# Reshaping an antibody against a cadmium resistance regulator

The target is a cadmium resistance regulatory protein from Bacillota bacteria. The site is mostly helical, with a few loop residues and a little strand, and the binder is an antibody Fv.

Target sequence: MDVLDKADITCDQTLVETDKVIKVSDFLDKPNIKKYFYALSKISDEKKLKIVFSLIAQESLCVCDIAYILDCSIATASHHLRKLYDENILGREKRGKMAYYFIKDDDLKELFAQLNK

Starting antibody: VH: QVQLQESGAELMKPGASVKLSCKTSGYTFTDYTIEWLKQRPGHGLEWVGEIYPLVNATKYNEKFKGRATFTADTSSNMAYMQLSSLTTEDSAIYYCARNIGPYIDGMAYWGQGTSVTVSS VL: DIVMTQSPSSLSVSAGEKVTLSCKSSQSLSDDDGDDSFLAWYQQKPGQAPKLLIYGASTRASGVPDRFTGSGSGTDFTLTISSVQAEDLAVYYCQNDYEFPFTFGAGTKLELK

Predicted complex (target, then binder):
Amino acid sequence: MDVLDKADITCDQTLVETDKVIKVSDFLDKPNIKKYFYALSKISDEKKLKIVFSLIAQESLCVCDIAYILDCSIATASHHLRKLYDENILGREKRGKMAYYFIKDDDLKELFAQLNK
Amino acid sequence: QVQLQESGAELMKPGASVKLSCKTSGYTFTDYTIEWLKQRPGHGLEWVGEIYPLVNATKYNEKFKGRATFTADTSSNMAYMQLSSLTTEDSAIYYCARNIGPYIDGMAYWGQGTSVTVSS
Amino acid sequence: DIVMTQSPSSLSVSAGEKVTLSCKSSQSLSDDDGDDSFLAWYQQKPGQAPKLLIYGASTRASGVPDRFTGSGSGTDFTLTISSVQAEDLAVYYCQNDYEFPFTFGAGTKLELK
């Protein structure tokens, strides 16, 4: 907030409550809050939500597992998984012939695990 | 070149069972699902279900509940559909089809169709 | 099950005309940002198996002429034929491939005057 301090803010004619604005800005700047905003903005689709919640229940799942859970084709399941992987929500690793997906970030795992309580 | 060759026309009585075949060539059989479809004159296309030969996994349209059975023989690259308890409503052309890619839907390759006629 | 509704049921046009075929789904076939849609279009000529024209709502399959254009997202999709030719006489089907069961519209029959 040094920018606000250095700006010559003569805002007595506005009704801006600077103390509240700074507190909210500081809260939104917390690394874990930024991470939650990003992750939640990327999983609003029902299929993506089901994938994330499935990976809370089981630490890792393959494309075939996800296709059965979503009741969709392997192609559709793979599309959603790749999208979540490209957005850094999921990681993946190869186990034998199959790729397994998991929630990439421990802070996100902890956030979503609270929903299981 | 990808080819799907279906078995010949079938004349059946009500209550019987029929087994249709789909011989595949020109690709790795176990990498792709085989879709099965039904087409009655005037009723359009209806998905019967699919089989994934790599793991022998099947999905069926509920409309064919318990009457359709898919199998695959990976040694001969053959997919099969058995339909039991036939009625005249099962008279149709049946297709096997394969999608564009293992992770891309869109039925790009079709068999020529097998005509099944069920009459008393 | 996702219900696919096509309109019109039949259409009679002259060669060279532009036609637009409608397909509507009972629920969205698109992901949340609308970038990808799980819809295919097929052409079926008399006595033949269906032929894939469009997948992913807008991607032409191999060998499909440029006059065929797929568009739309969510629940509303269109197939446009910019200049109808004699060989385009067929029934056109749209298909949901978003979730099982795969479902098809009843078809639009295209006839030439």

All structures and binding effects here are computed, not measured. Numbering runs sequentially along each chain, without an antibody numbering scheme. Each candidate is built on and compared with the best design so far, called the reference.

## Light-chain E99Y + F100L

Light-chain E99 forms a salt bridge with target K47. Light-chain F100 rests against target D71, C72 and S73, with a backbone hydrogen bond to D71. With both replaced, computed binding goes up, and this becomes the reference.

The tyrosine only grazes K47, while the leucine still touches D71 and C72. Heavy-chain T33 and E50 gain contacts around target S73 and I74, so a better overall fit may outweigh the lost bonds.

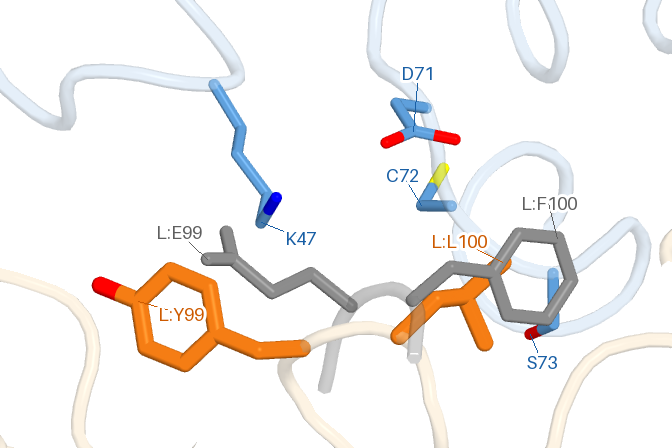
Light-chain E99Y + F100L, with old side chains in gray, new ones in orange, and target K47, D71, C72 and S73 in blue. Only one of the repeated predictions is pictured each time, with dashes for its possible hydrogen bonds; only those that persist from model to model count as bonds in the text.

## Heavy-chain P102L + light-chain F38D

Heavy-chain P102 brushes target A75 and S78, and light-chain F38 leans on target H79. Computed binding drops sharply.

The complex cannot be modelled reliably. Losing a rigid proline or trading an aromatic contact for a charge could each be responsible.

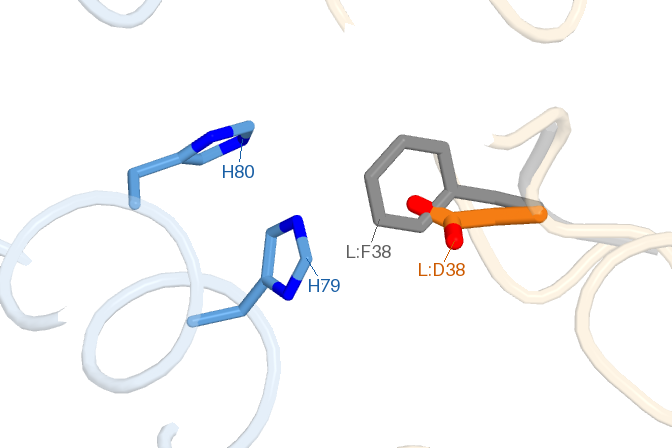
Light-chain F38D, overlaid on the reference pose near target H79 and H80.

## Heavy-chain P102H + light-chain Y98W

The same proline becomes histidine, while light-chain Y98, which lies against target K47, becomes tryptophan. The predicted effect is strongly negative.

No dependable structure emerges, so crowding by the larger rings is only a guess.

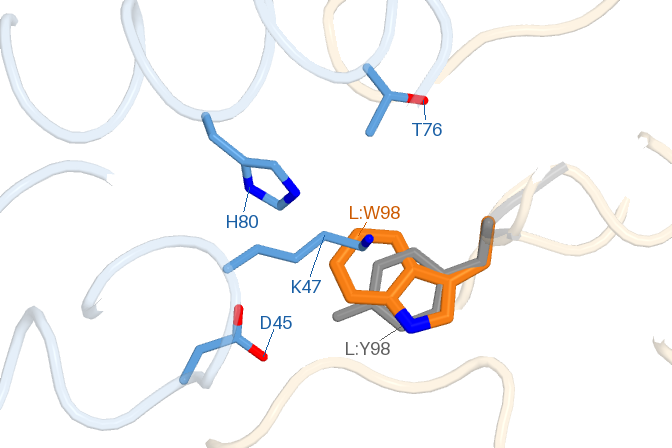
Light-chain Y98W, overlaid on the reference pose near target D45, K47, T76 and H80.

## Light-chain D36W

Light-chain D36 hydrogen-bonds to target H79 and forms a salt bridge with target K83. Tryptophan is predicted to be harmless but no improvement, so the aspartate stays.

The ring settles against H79, and contacts shift elsewhere: heavy-chain Y103 reaches target I74, while heavy-chain T33 and E50 lose it. The gains and losses appear to cancel.

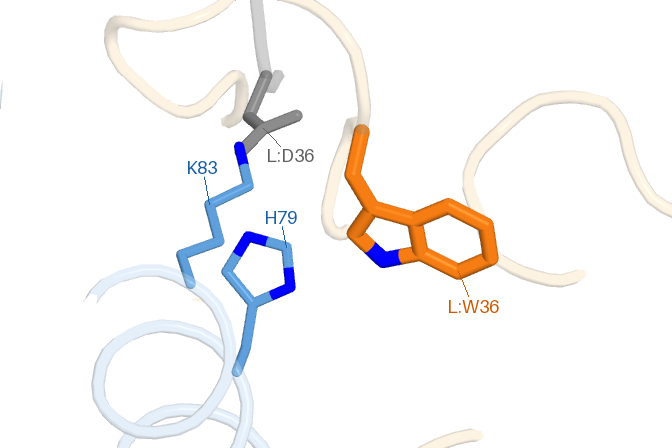
Light-chain D36W beside target H79 and K83.

## Heavy-chain P102F + light-chain Y98Q

Phenylalanine replaces the proline near target A75 and S78, and glutamine replaces the tyrosine on target K47. The pair is computed to be unfavorable.

Its placement is too uncertain to read contacts from. Each candidate lacking heavy-chain P102 has fared worse, suggesting that the proline shapes its loop, though it never changes alone.

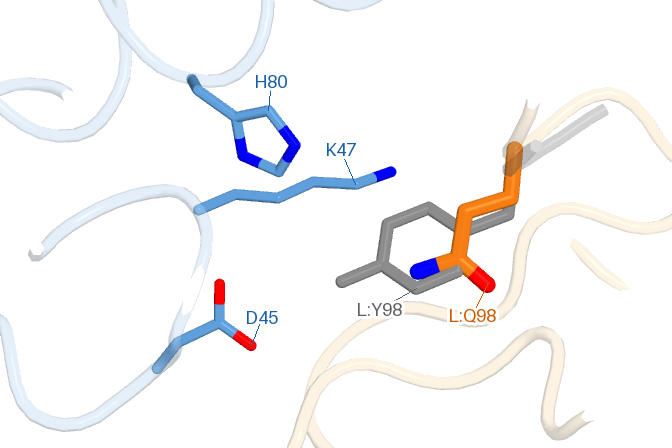
Light-chain Y98Q with target D45, K47 and H80.

## Heavy-chain Y52L + L54F

Heavy-chain Y52 covers target C64, I74 and M98, while heavy-chain L54 touches target K97 and M98. When the aromatic ring moves from one position to the other, computed binding goes down.

The model offers no trustworthy arrangement. Leucine may be too small to span the largely nonpolar patch under the tyrosine.

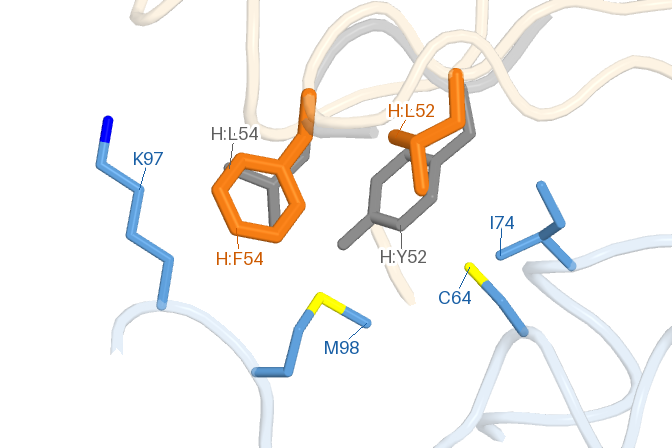
Heavy-chain Y52L + L54F with target C64, I74, K97 and M98.

## Light-chain G34R

Light-chain G34 has no consistent contact with the target. Arginine here is predicted to be harmful.

It finds no steady partner either, so contacts do not explain the result. A positive charge may be unwelcome in a loop that faces target lysines.

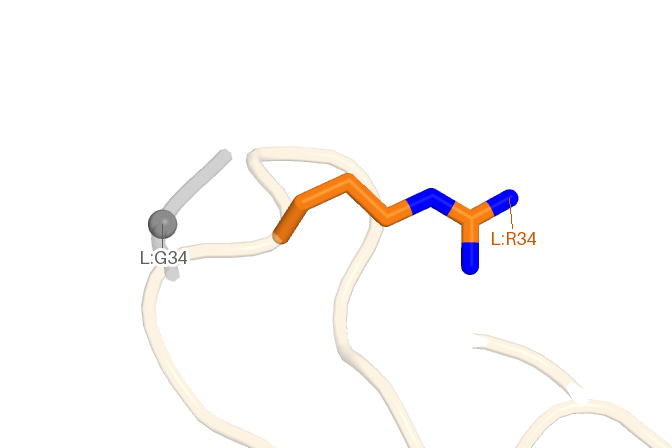
Light-chain G34R, with the old binder overlaid on the new pose and no target residue close enough to draw.

## Light-chain L100E + F102W

Light-chain L100 sits against target D71 and C72, and light-chain F102 against target S73. The replacements are computed to be highly unfavorable.

Without a reliable complex, the plausible causes are repulsion between the glutamate and D71, or too little room for tryptophan.

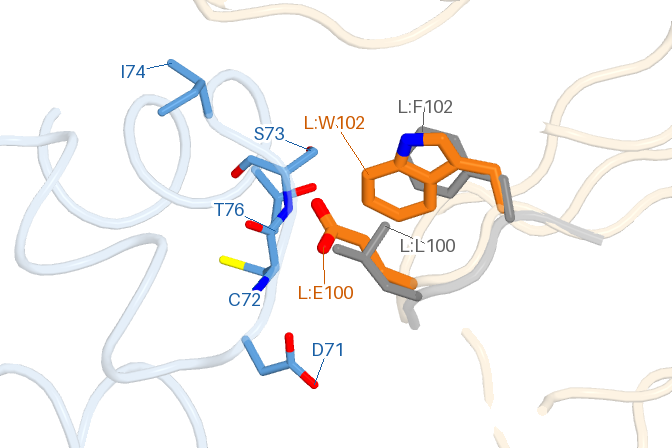
Light-chain L100E + F102W, overlaid on the reference pose near target D71, C72, S73, I74 and T76.

## Heavy-chain K59M

Heavy-chain K59 lies along target A67 and Y68, hydrogen-bonds to the A67 backbone and forms a salt bridge with target D71. The predicted effect of methionine is positive, and it joins the reference.

Methionine keeps the Y68 contact, and heavy-chain A57 now meets target C64. A nonpolar side chain probably suits the tyrosine ring without the cost of stripping water from a charge.

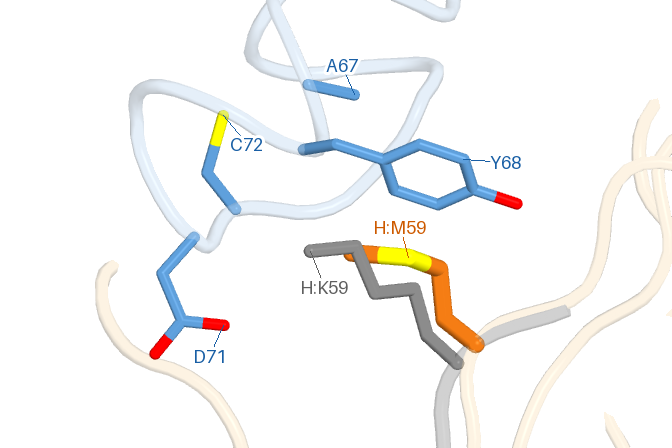
Heavy-chain K59M with target A67, Y68, D71 and C72.

## Light-chain D35W + L100K

Light-chain D35 pairs with the charge of target K83, and light-chain L100 now touches target D71, C72 and S73. Computed binding falls steeply.

No convincing pose results. Both charges tried at light-chain position 100 accompany large losses, which suggests a nonpolar preference, although each comes with another replacement.

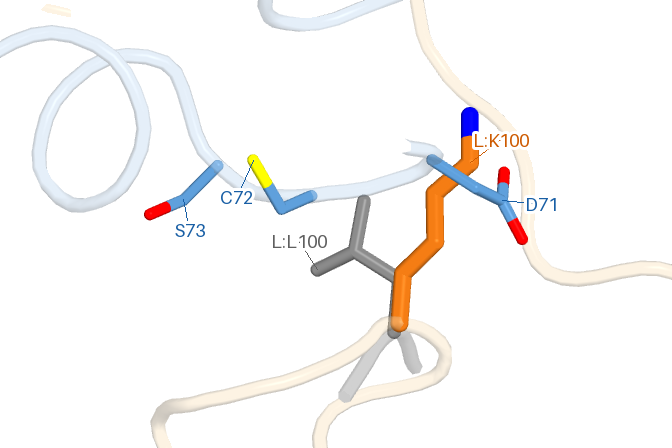
Light-chain L100K beside target D71, C72 and S73.

## Heavy-chain Y103H + light-chain D33S

Heavy-chain Y103 rests on target S78 and R82, while light-chain D33 forms a salt bridge with target K48. The pair is predicted to be helpful, and both replacements carry forward.

Histidine keeps the tyrosine's partners, and serine gives up the salt bridge for a faint touch on target K83. These contacts leave the gain unexplained.

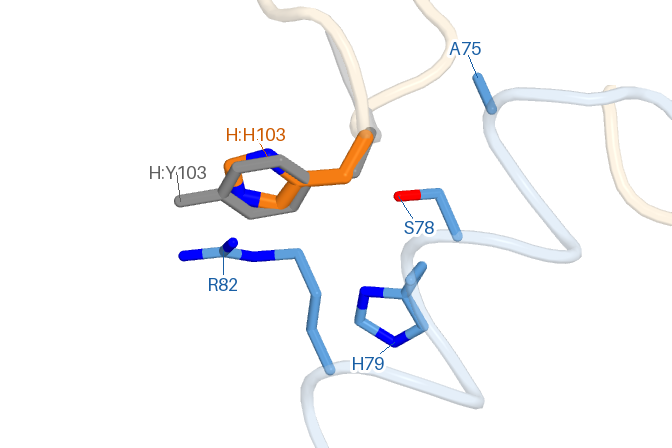
Heavy-chain Y103H with target A75, S78, H79 and R82.

## Heavy-chain E50L + light-chain Y99D

Heavy-chain E50 touches target S73 and hydrogen-bonds to the backbone of target I74. Light-chain Y99 only skims target K47. This candidate is predicted to be very harmful.

Leucine still touches S73 but cannot make the hydrogen bond, a likely cost. The aspartate restores a salt bridge to K47, which does not rescue the pair.

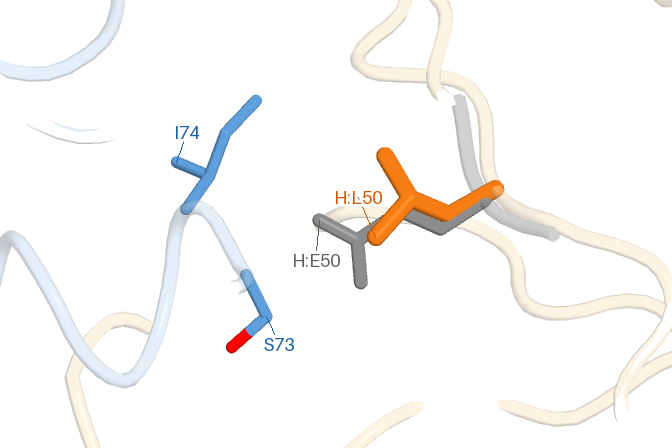
Heavy-chain E50L beside target S73 and I74.

## Light-chain G34D

Light-chain G34, still without a steady partner, now becomes aspartate. The replacement is computed to be favorable and enters the reference.

The aspartate forms a salt bridge with target K48 and touches target K83, despite lying near the target's acidic D45 and E87. Light-chain D31 and D35 lose their salt bridges to K83, but light-chain D31 and S33 gain hydrogen bonds to target H80 and D45, respectively. The acid seems to anchor the loop in a way arginine does not.

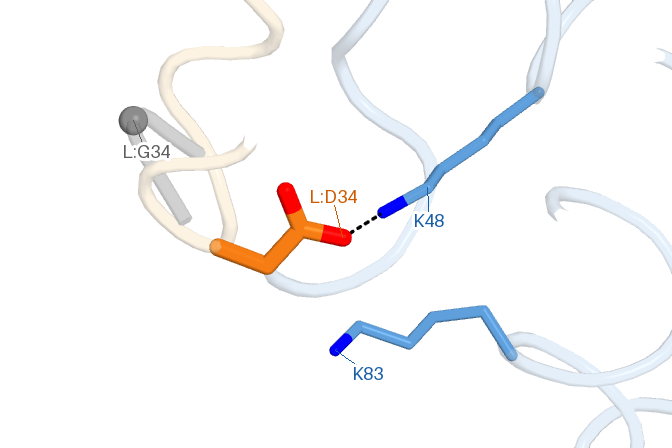
Light-chain G34D near target K48 and K83, with the old binder overlaid on the new pose.

## Light-chain Y98L + Y99W

Light-chain Y98 lies against target K47 and hydrogen-bonds to it through its own backbone, while light-chain Y99 grazes target E46 and K47. The predicted effect is negative.

Both new side chains contact K47, but that hydrogen bond disappears, along with bonds from light-chain D31, D32 and S33 to target H80 and D45. The disturbance apparently spreads to the neighboring loop.

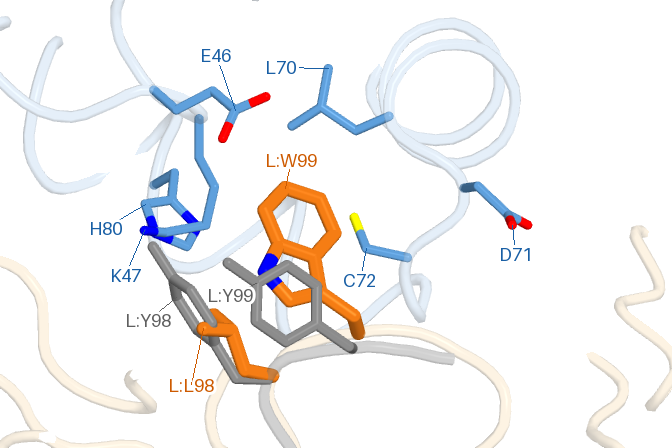
Light-chain Y98L + Y99W with target E46, K47, L70, D71, C72 and H80.

## Heavy-chain D105S + light-chain S33R

Heavy-chain D105 hydrogen-bonds to target S73 and T76, and light-chain S33 to target D45 and K48. Computed binding goes down.

The new serine holds only T76, and the arginine turns toward target S41. Despite some added contacts elsewhere, the thinning of both hydrogen-bond networks probably explains the loss.

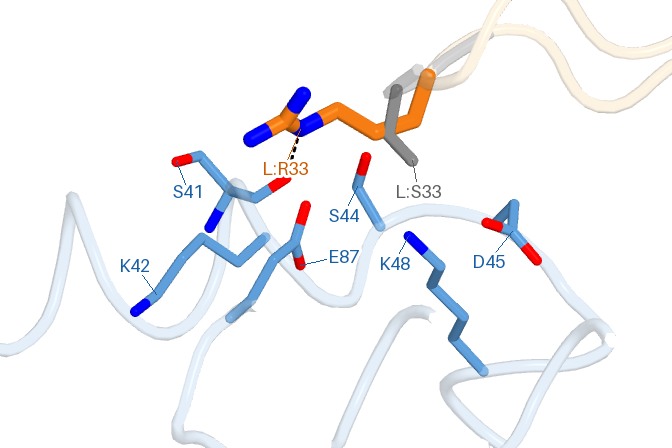
Light-chain S33R with target S41, K42, S44, D45, K48 and E87.

## The resulting design

The best design carries heavy-chain K59M + Y103H and light-chain D33S + G34D + E99Y + F100L. Its computed binding is far better than the starting antibody's, with moderate confidence in the modelled interface.

Final antibody: VH: QVQLQESGAELMKPGASVKLSCKTSGYTFTDYTIEWLKQRPGHGLEWVGEIYPLVNATMYNEKFKGRATFTADTSSNMAYMQLSSLTTEDSAIYYCARNIGPHIDGMAYWGQGTSVTVSS VL: DIVMTQSPSSLSVSAGEKVTLSCKSSQSLSDDSDDDSFLAWYQQKPGQAPKLLIYGASTRASGVPDRFTGSGSGTDFTLTISSVQAEDLAVYYCQNDYYLPFTFGAGTKLELK

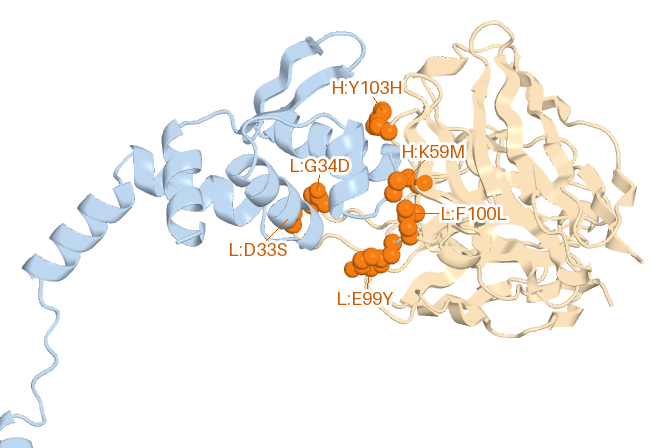
The final complex, with the target in pale blue, the binder in pale orange and the replaced side chains as orange spheres.

## What this target wants

Around target C64, Y68 and the stretch from D71 to I74, the predictions favor aromatic or nonpolar side chains: heavy-chain Y52 and M59, and light-chain L100 and F102. Alongside them, they favor the hydrogen-bonding acids of heavy-chain E50 and D105, facing target S73, I74 and T76. The best model also places rings at light-chain F38 (on target H79 and H80), light-chain Y98 (on target K47) and heavy-chain H103 (on target S78 and R82). Near target K48, it uses a small polar residue and an acid, light-chain S33 and D34.

The predictions argue against arginine at light-chain 33 or 34, a charge at light-chain 100, and losing heavy-chain P102. They also discourage judging by salt bridges alone, since several improvements give one up. Most of these preferences are inferred from paired replacements. The best supported, because they are tested alone, are methionine at heavy-chain 59 and aspartate rather than arginine at light-chain 34.